The target is a helix-turn-helix domain protein from Alphaproteobacteria: MLAKMGQAQSSETTELRQAAGAWMREAREARGISQRELAKLLQLDYYTFISQLENGRGRIPPNRYRDWAEALGMDHKIFAKQLLMYYDPVTYEILFADDVTAAGHQEG

The starting binder is a nanobody, numbered sequentially along its chain: QVQLVESGGGMVQPGGSLRLSCAASGFTSSSAYMSWVRRAPGKGPEWVSTISIVIGRTYYADSVKGRFTISRDNAKNTLYLQMNSLKPEDTALYYCARPLLPFTRDFDYDYWGQGTQVTVSS

Predicted structure:
Amino acid sequence: MLAKMGQAQSSETTELRQAAGAWMREAREARGISQRELAKLLQLDYYTFISQLENGRGRIPPNRYRDWAEALGMDHKIFAKQLLMYYDPVTYEILFADDVTAAGHQEG
Amino acid sequence: QVQLVESGGGMVQPGGSLRLSCAASGFTSSSAYMSWVRRAPGKGPEWVSTISIVIGRTYYADSVKGRFTISRDNAKNTLYLQMNSLKPEDTALYYCARPLLPFTRDFDYDYWGQGTQVTVSS
């Protein structure tokens, strides 16, 4: 059976998008800013995009990662790794986990 | 508000077995991984095992491979550590924890339980 990209999310994708949304909410709240304040920092027309993301709908576009990291007060590499972990956990584990037997190991 | 509560620790002779449990409650579903970490007397924290909650892959420190098994009951949001062939070196306070960026140099843990004591002595 052929499954097309862009059809209904799998239950795993839905769980990961919800986890990413919860993580974004935690990061925003740790900064002490509202969804509206974050939307202003990101120059978004509407804060409802942030509300949707925090509820697990949609994703942060990759060309905006640096802007989002700065608005949330996070290092760019840490932010990008977190989103990779949520949005593409298979690639995350291939890059970081398959060769690691102990926590905190870094490549060569 | 996330709470992690470990249980199942105790005293056991070398070669014995224990099964640890970690119940998560009040959880915002921001976790993609969960870990077991232990702290032996006079030592800092040592990573033991990690499970990918969605993918289900498991990872172990070399010191416990083949003896310990991490698992999760997805329906109950409960994490387990089956510990077999226990050695005196396994004596420690065992915590479940939520890692930030597991497997990278930047990882840390943002939530910890209070721990459950495992003592292995003859």
């Amino acid at each position: 059976m052929l499954a097309k990209m862009g059809q209904a999310q799998s239950s795993e994708t839905t769980e990961l998008r919800q986890a990413a949304g919860a993580w974004m909410r935690e990061a925003r709240e740790a900064r002490g800013i509202s969804q509206r304040e974050l939307a202003k920092l990101l120059q978004l027309d509407y804060y409802t995009f942030i509300s949707q993301l925090e509820n697990g709908r949609g994703r942060i576009p990759p060309n905006r990662y640096r802007d989002w990291a700065e608005a949330l007060g996070m290092d760019h590499k840490i932010f990008a790794k977190q989103l990779l972990m949520y949005y593409d956990p298979v690639t995350y584990e291939i890059l970081f986990a398959d060769d690691v037997t102990a926590a905190g190991h870094q490549e060569g | 508000q996330v709470q992690l509560v470990e249980s199942g620790g105790g005293m056991v002779q070398p070669g014995g077995s224990l099964r640890l449990s970690c119940a998560a409650s009040g959880f915002t579903s921001s976790s993609a991984y969960m870990s077991w970490v232990r702290r032996a007397p006079g030592k800092g924290p040592e990573w033991v095992s990690t499970i990918s909650i969605v993918i289900g892959r498991t990872y172990y420190a070399d010191s416990v491979k083949g003896r310990f098994t991490i698992s999760r009951d997805n329906a109950k949001n409960t994490l387990y550590l089956q510990m077999n062939s226990l050695k005196p070196e396994d004596t420690a306070l065992y915590y479940c924890a939520r890692p930030l960026l597991p497997f990278t140099r930047d990882f840390d843990y943002d939530y910890w339980g209070q721990g459950t004591q495992v003592t292995v002595s003859s």

Every structure here is computed, and every binding outcome is a prediction drawn from a modelled interface rather than a measurement.

## Variant 1: Y33N/S52N

Judged against the starting design, Y33N/S52N confers greatly diminished predicted binding. Before the change, the binder's Y33, in CDR1, lies against target M85 and E93 and hydrogen-bonds to E93, while S52, in CDR2, only grazes that glutamate. Afterwards there is no dependable pose to inspect. Asparagine may be too short to do the tyrosine's work, but we cannot separate the two mutations. Neither is kept.

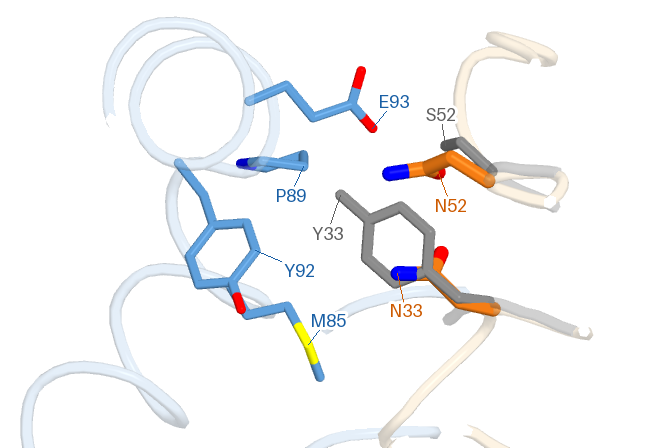
Y33N/S52N is laid onto the earlier pose near target M85, P89, Y92 and E93, with old side chains gray, new ones orange and target residues blue. In every panel, a dashed line is a polar contact in that particular model; the discussion ignores those that don't recur across predictions.

## Variant 2: L101N/F107L

We change the binder's CDR3 with L101N/F107L, and the predicted outcome for binding is a steep decline. L101 starts out nestled among target I78, K81, Q82 and Y92, and F107 rests on target A103. The variant cannot be placed reliably. A polar amide is plausibly a poor substitute for leucine among those hydrocarbon stretches and the aromatic ring, though losing F107 may also matter.

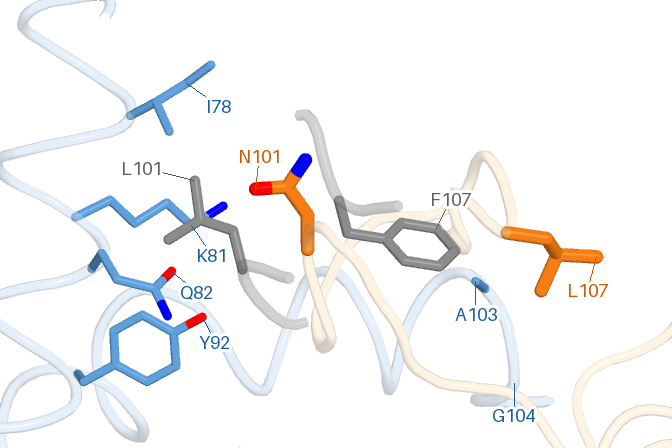
L101N/F107L is shown with target I78, K81, Q82, Y92 and A103.

## Variant 3: S31T/L100I

Here we examine S31T/L100I, and predicted binding is enhanced. In CDR1, S31 brushes target A19, whereas T31 has no lasting contact. In CDR3, L100 hardly reaches target Q82, whereas I100 makes a backbone hydrogen bond to it. Both new side chains branch close to the backbone, so they may help by shaping their loops, but neither can claim the credit alone. The pair carries forward as the running best.

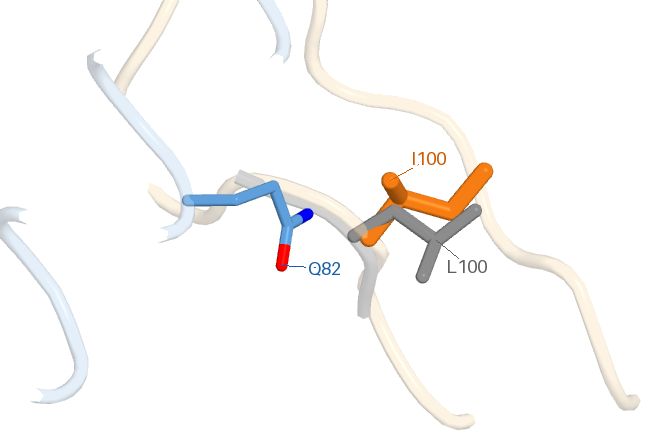
L100I is shown beside target Q82.

## Variant 4: Y59V/R98S

Judged against the running best, Y59V/R98S confers far weaker predicted binding. The binder's Y59, in CDR2, hydrogen-bonds to target E93 and lies across E93, A97 and T101. Its R98, in CDR3, only skims target E26. No trustworthy pose emerges for the variant. Valine has neither tyrosine's reach nor its hydroxyl, which is one likely cost, and the arginine could also be supporting its own loop.

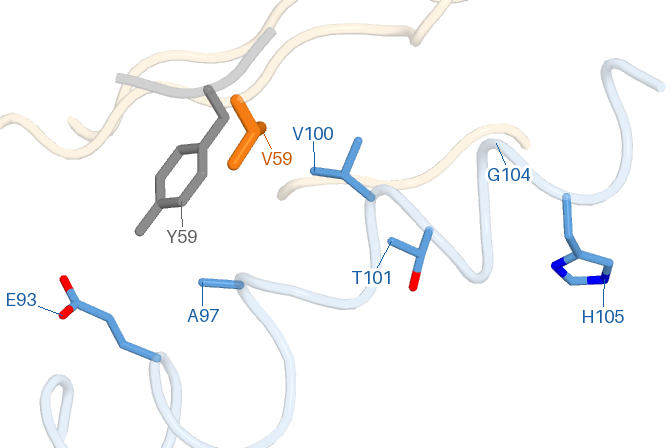
Y59V appears with target E93, A97, V100 and T101.

## Variant 5: I55G/I100L

The next change is I55G/I100L, and the predicted outcome is a decline in binding. The binder gives up the contact between I55, in CDR2, and target P89, along with the backbone bond from position 100 to target Q82. Neither replacement finds a steady partner. The binder also moves: its I53 meets target L16, while its S30 leaves target A22, W23 and E26. Notice that the consequences reach well beyond the mutated sites.

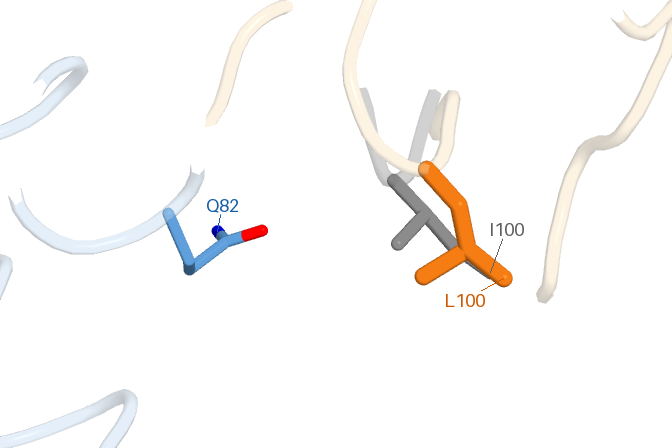
I100L appears next to target Q82.

## Variant 6: I100D/F103M

Now consider I100D/F103M, which sharply diminishes predicted binding. In the running best, I100 bonds through its backbone to target Q82, and F103, also in CDR3, sits against target F96 and A97. The new arrangement is too uncertain to read. Adding a charge to this largely nonpolar stretch of loop could be costly, as could removing the ring.

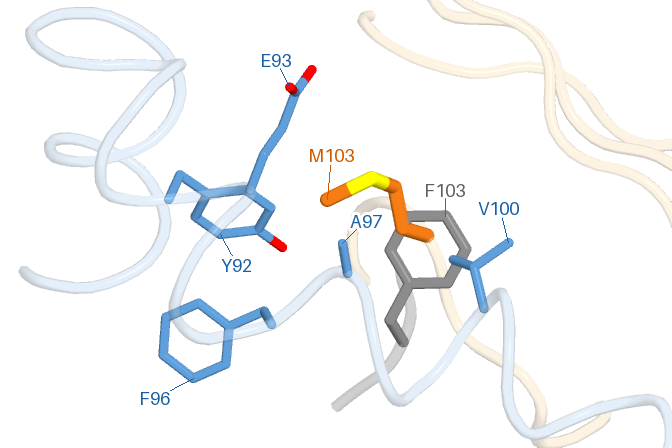
F103M is drawn among target Y92, F96, A97 and V100.

## Variant 7: S29I/F103M

Set against the running best, S29I/F103M confers diminished predicted binding. In CDR1, S29 lightly touches target A19 and A22, and I29 holds no consistent contact. M103 keeps the phenylalanine's partners, target F96 and A97, and adds Y92 and V100.

But the binder repositions. Its S30 trades target A22, W23 and E26 for a hydrogen bond to E15, and its T31 settles on target E15 and L16. The new contacts apparently do not make up for the old ones.

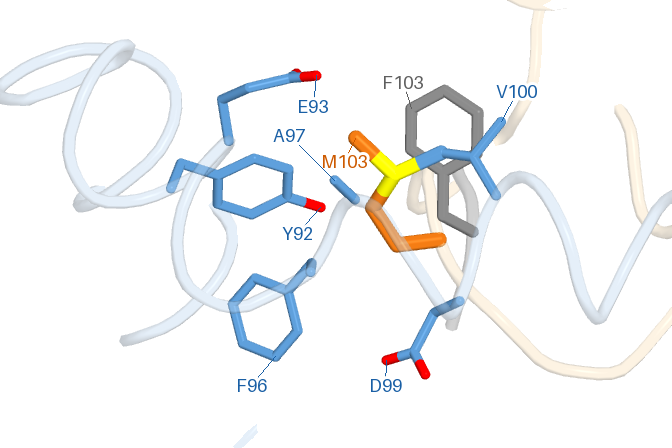
F103M is shown with target Y92, F96, A97, D99 and V100.

## Variant 8: S30R/F103H

We make the change S30R/F103H, and the outcome is a large fall in predicted binding. The binder's S30, in CDR1, fits against target A22 and W23, hydrogen-bonds to E26 and makes a backbone bond to Y86. Arginine may simply be too big there, while histidine offers target F96 and A97 a more polar ring than F103 does. Without a credible pose, both explanations remain inferences.

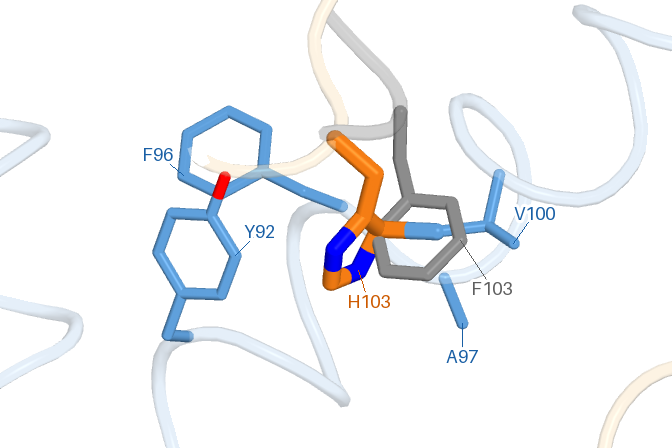
F103H appears alongside target Y92, F96, A97 and V100.

## Variant 9: I55M/F103I

Here I55M/F103I is examined, and predicted binding is greatly diminished. It alters two nonpolar contacts, binder I55 on target P89 and binder F103 on target F96 and A97, and leaves no well-defined complex. Both replacements are still hydrophobic, which suggests that shape matters at one or both sites.

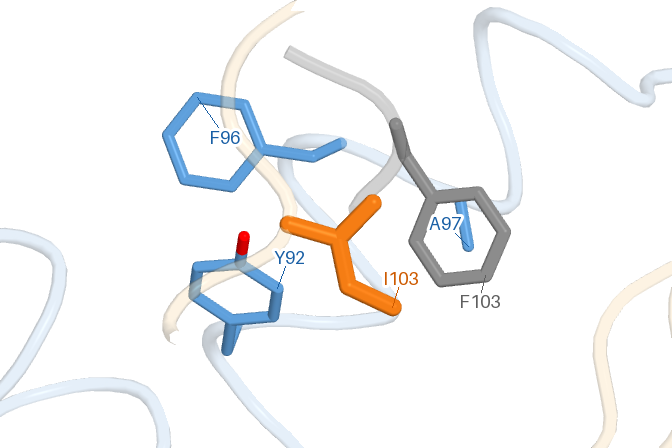
F103I is laid onto the earlier pose beside target Y92, F96 and A97.

## Variant 10: L101T/F103I

Compared with the running best, L101T/F103I confers much poorer predicted binding. The original CDR3 pair covers a surface made of target I78, K81, Q82, Y92, F96 and A97. Where the replacements sit is unresolved. Each is smaller than its predecessor and branches nearer the backbone, so the loop may no longer fill that surface.

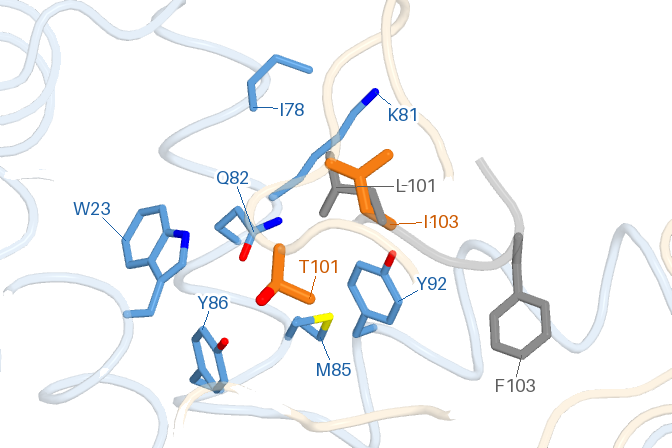
L101T/F103I is overlaid on the earlier pose with target I78, K81, Q82, M85 and Y92.

## Variant 11: V54Y/T104I

The binder receives V54Y/T104I, and the predicted outcome for binding is a decline. Locally, things look attractive. In CDR2, V54 lies against target E12, E15 and L16; Y54 still leans on E12 and L16, and hydrogen-bonds to E15 and the backbone of E12. In CDR3, I104 keeps the threonine's contact with target F96 and adds K81.

The pose changes, however. Binder S52 bonds to target E93 and binder I53 reaches target L16 and P89, but binder S30 comes away from target A22, W23 and E26. That loss may outweigh the gains.

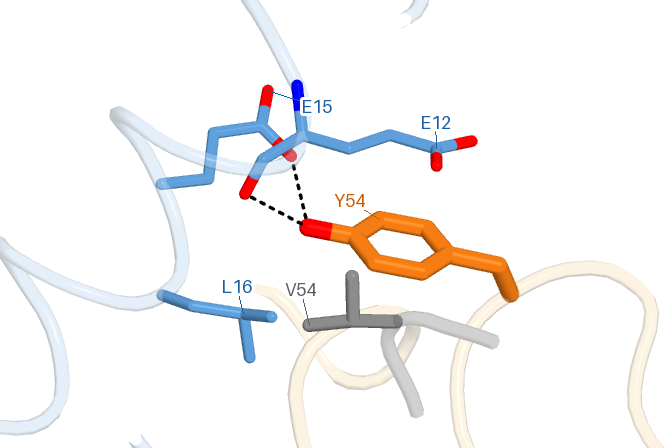
V54Y is shown with target E12, E15 and L16.

## Variant 12: S29L/S52N

Next we examine S29L/S52N, which enhances predicted binding. The pose adjusts, and L29, like the serine before it, only grazes target A19 and A22. N52, however, turns a marginal touch on target E93 into a hydrogen bond. The longer amide plausibly reaches the carboxylate more easily, although the pairing prevents us from giving it sole credit. This also points toward Y33N as the trouble in variant 1. Both mutations join S31T/L100I in the running best.

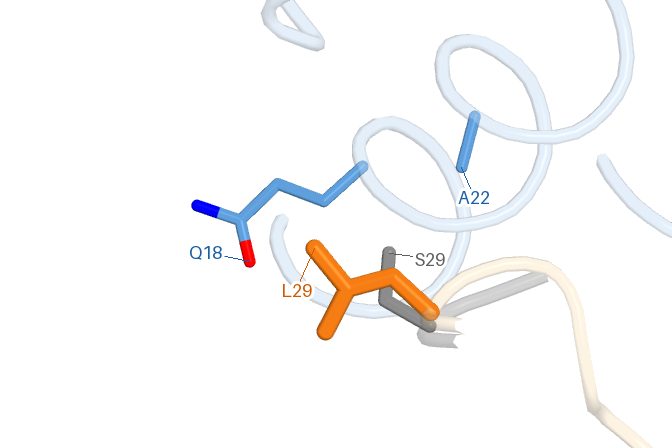
S29L is drawn near target Q18 and A22.

## Variant 13: I100L/L101I

Judged against the new running best, I100L/L101I confers severely diminished predicted binding. We have merely swapped neighboring isomers, yet the complex can no longer be modelled with confidence. Beforehand, I100 has its backbone bond to target Q82, and L101 fits among target I78, K81, Q82 and Y92. Taken with variants 2 and 10, this suggests that position 101 needs leucine's particular shape.

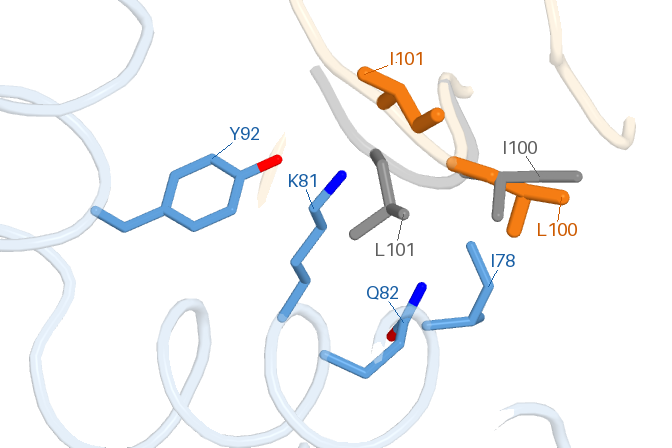
I100L/L101I is laid onto the earlier pose with target I78, K81, Q82 and Y92.

## Variant 14: L29F/F103P

We introduce L29F/F103P, and the outcome is a decline in predicted binding. F29 lacks even the leucine's faint hold on target A19 and A22. P103 exchanges the ring's contacts with target F96 and A97 for V100 and a backbone bond to K81. As the binder shifts, its T28 meets target A22, its T31 makes a backbone bond to target Y86, and its Y33 reaches target V100. Once again, binder S30 loses target A22, W23 and E26, which may be part of the cost.

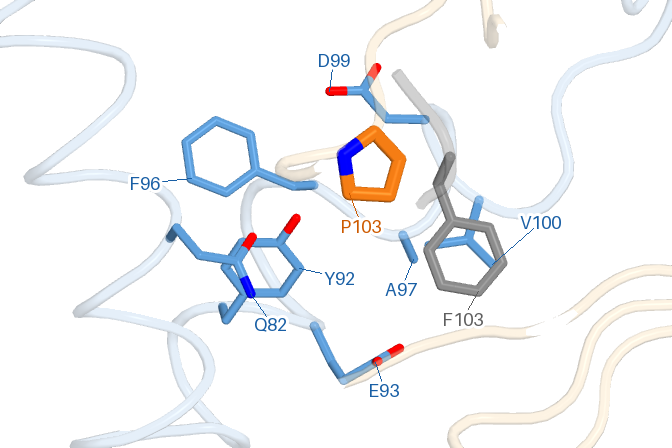
F103P appears with target Y92, F96, A97 and V100.

## Variant 15: L29P/F103L

Here we look at L29P/F103L, and predicted binding is much diminished. P29 makes firmer contact with target A22 than leucine does, while L103 rests on target V100 in place of F96 and A97. Elsewhere, packing disappears between binder Y33 and target E93, binder V54 and target E12, and binder Y59 and target A97. The interface seems to loosen broadly, whether from proline's backbone constraint, the missing ring or both.

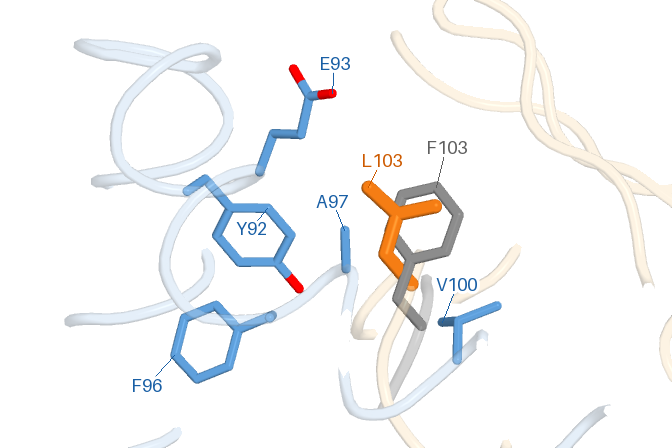
F103L is shown among target E93, F96, A97 and V100.

## Variant 16: A32F/P102Q

Relative to the running best, A32F/P102Q confers far lower predicted binding. The small A32, in CDR1, sits against target Y86. P102, in CDR3, contacts target M85 and Y92 and makes a backbone hydrogen bond to Y92. The variant has no convincing placement. Phenylalanine may crowd a space suited to a methyl group, and glutamine may relax a turn that proline holds in shape.

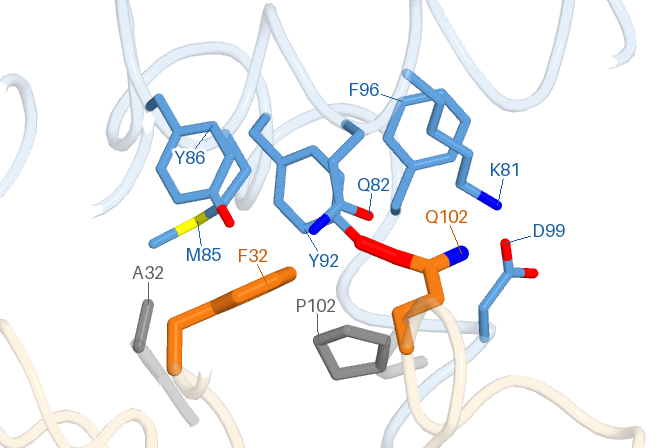
A32F/P102Q is drawn with target M85, Y86, Y92 and F96.

## Variant 17: S30M/R57N

The change here is S30M/R57N, and the predicted outcome is a large decline in binding. M30 just brushes target A19, giving up the serine's contacts with A22, W23, E26 and Y86. Binder A32 also loses target Y86. In CDR2, the salt bridge from R57 to target E93 becomes a hydrogen bond from the uncharged N57. Extra bulk at one site and lost charge at the other could both contribute.

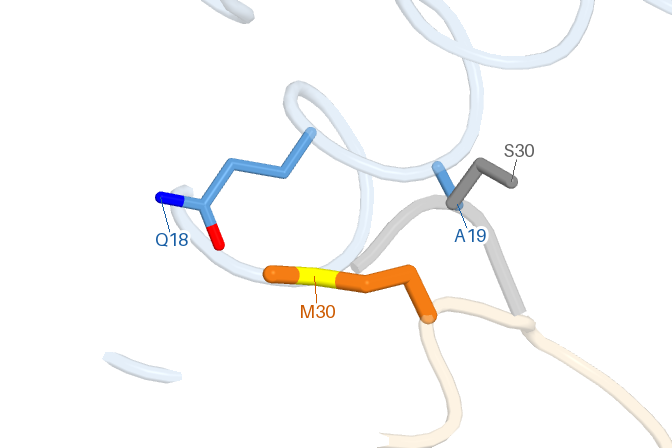
S30M is shown near target Q18 and A19, with the old binder laid onto the new pose.

## Variant 18: L29S/I100L

Here L29S/I100L is examined, and predicted binding is essentially unaffected. Both mutations restore starting residues. S29 skims target A19 and A22 as leucine does, and also Q18. L100 keeps the backbone bond to target Q82, so that bond does not require isoleucine. Unless the two effects cancel, neither L29 nor I100 seems essential in this setting. The running best stays as it is.

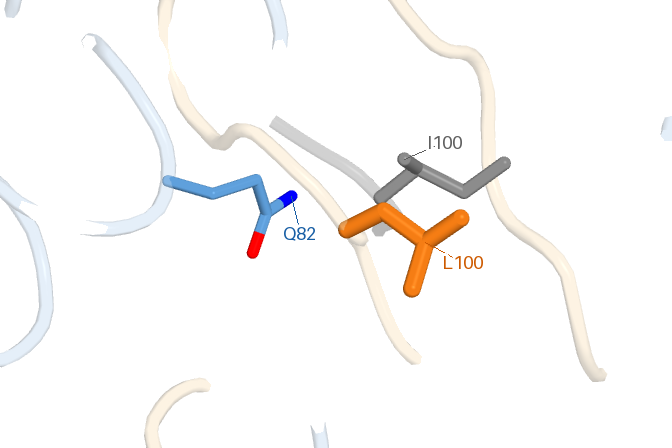
I100L is drawn beside target Q82.

## What this target wants

The best design overall is variant 12, which carries S29L/S31T/S52N/L100I. It is predicted to bind far better than the start, with moderate confidence in its modelled interface.

Its sequence is: QVQLVESGGGMVQPGGSLRLSCAASGFTLSTAYMSWVRRAPGKGPEWVSTINIVIGRTYYADSVKGRFTISRDNAKNTLYLQMNSLKPEDTALYYCARPILPFTRDFDYDYWGQGTQVTVSS

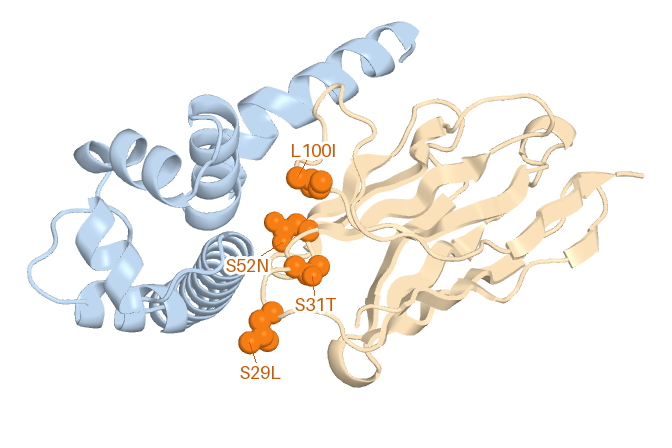
The final complex shows the target in pale blue and the binder in pale orange, with side chains that differ from the start as orange spheres.

Because the mutations come in pairs, our lessons about single positions are inferences. The predictions favor a binder that surrounds target E93 with hydrogen-bond donors and a positive charge, supplied here by Y33, N52, Y59 and R57. In CDR1, they favor a small polar S30 against target A22, W23, E26 and Y86, with T28 also bonding to target E26 and a compact A32 on target Y86.

They also favor nonpolar side chains of the right shape. In CDR3, that means leucine at 101 against target I78, K81, Q82 and Y92, proline at 102 against M85 and Y92, and phenylalanine at 103 against F96 and A97. In CDR2, the modestly sized V54 and I55 cover target E12, E15, L16 and P89. There is some latitude at binder position 29, for serine or leucine, and at 100, for leucine or isoleucine.

The predictions argue against enlarging binder positions 30 and 32, shortening the tyrosines or arginine around target E93, and replacing binder residues 101 to 103, even with other hydrophobic side chains. They also argue against new contacts that come at the expense of binder S30: every variant seen to pull it away from its partners is predicted to bind less well.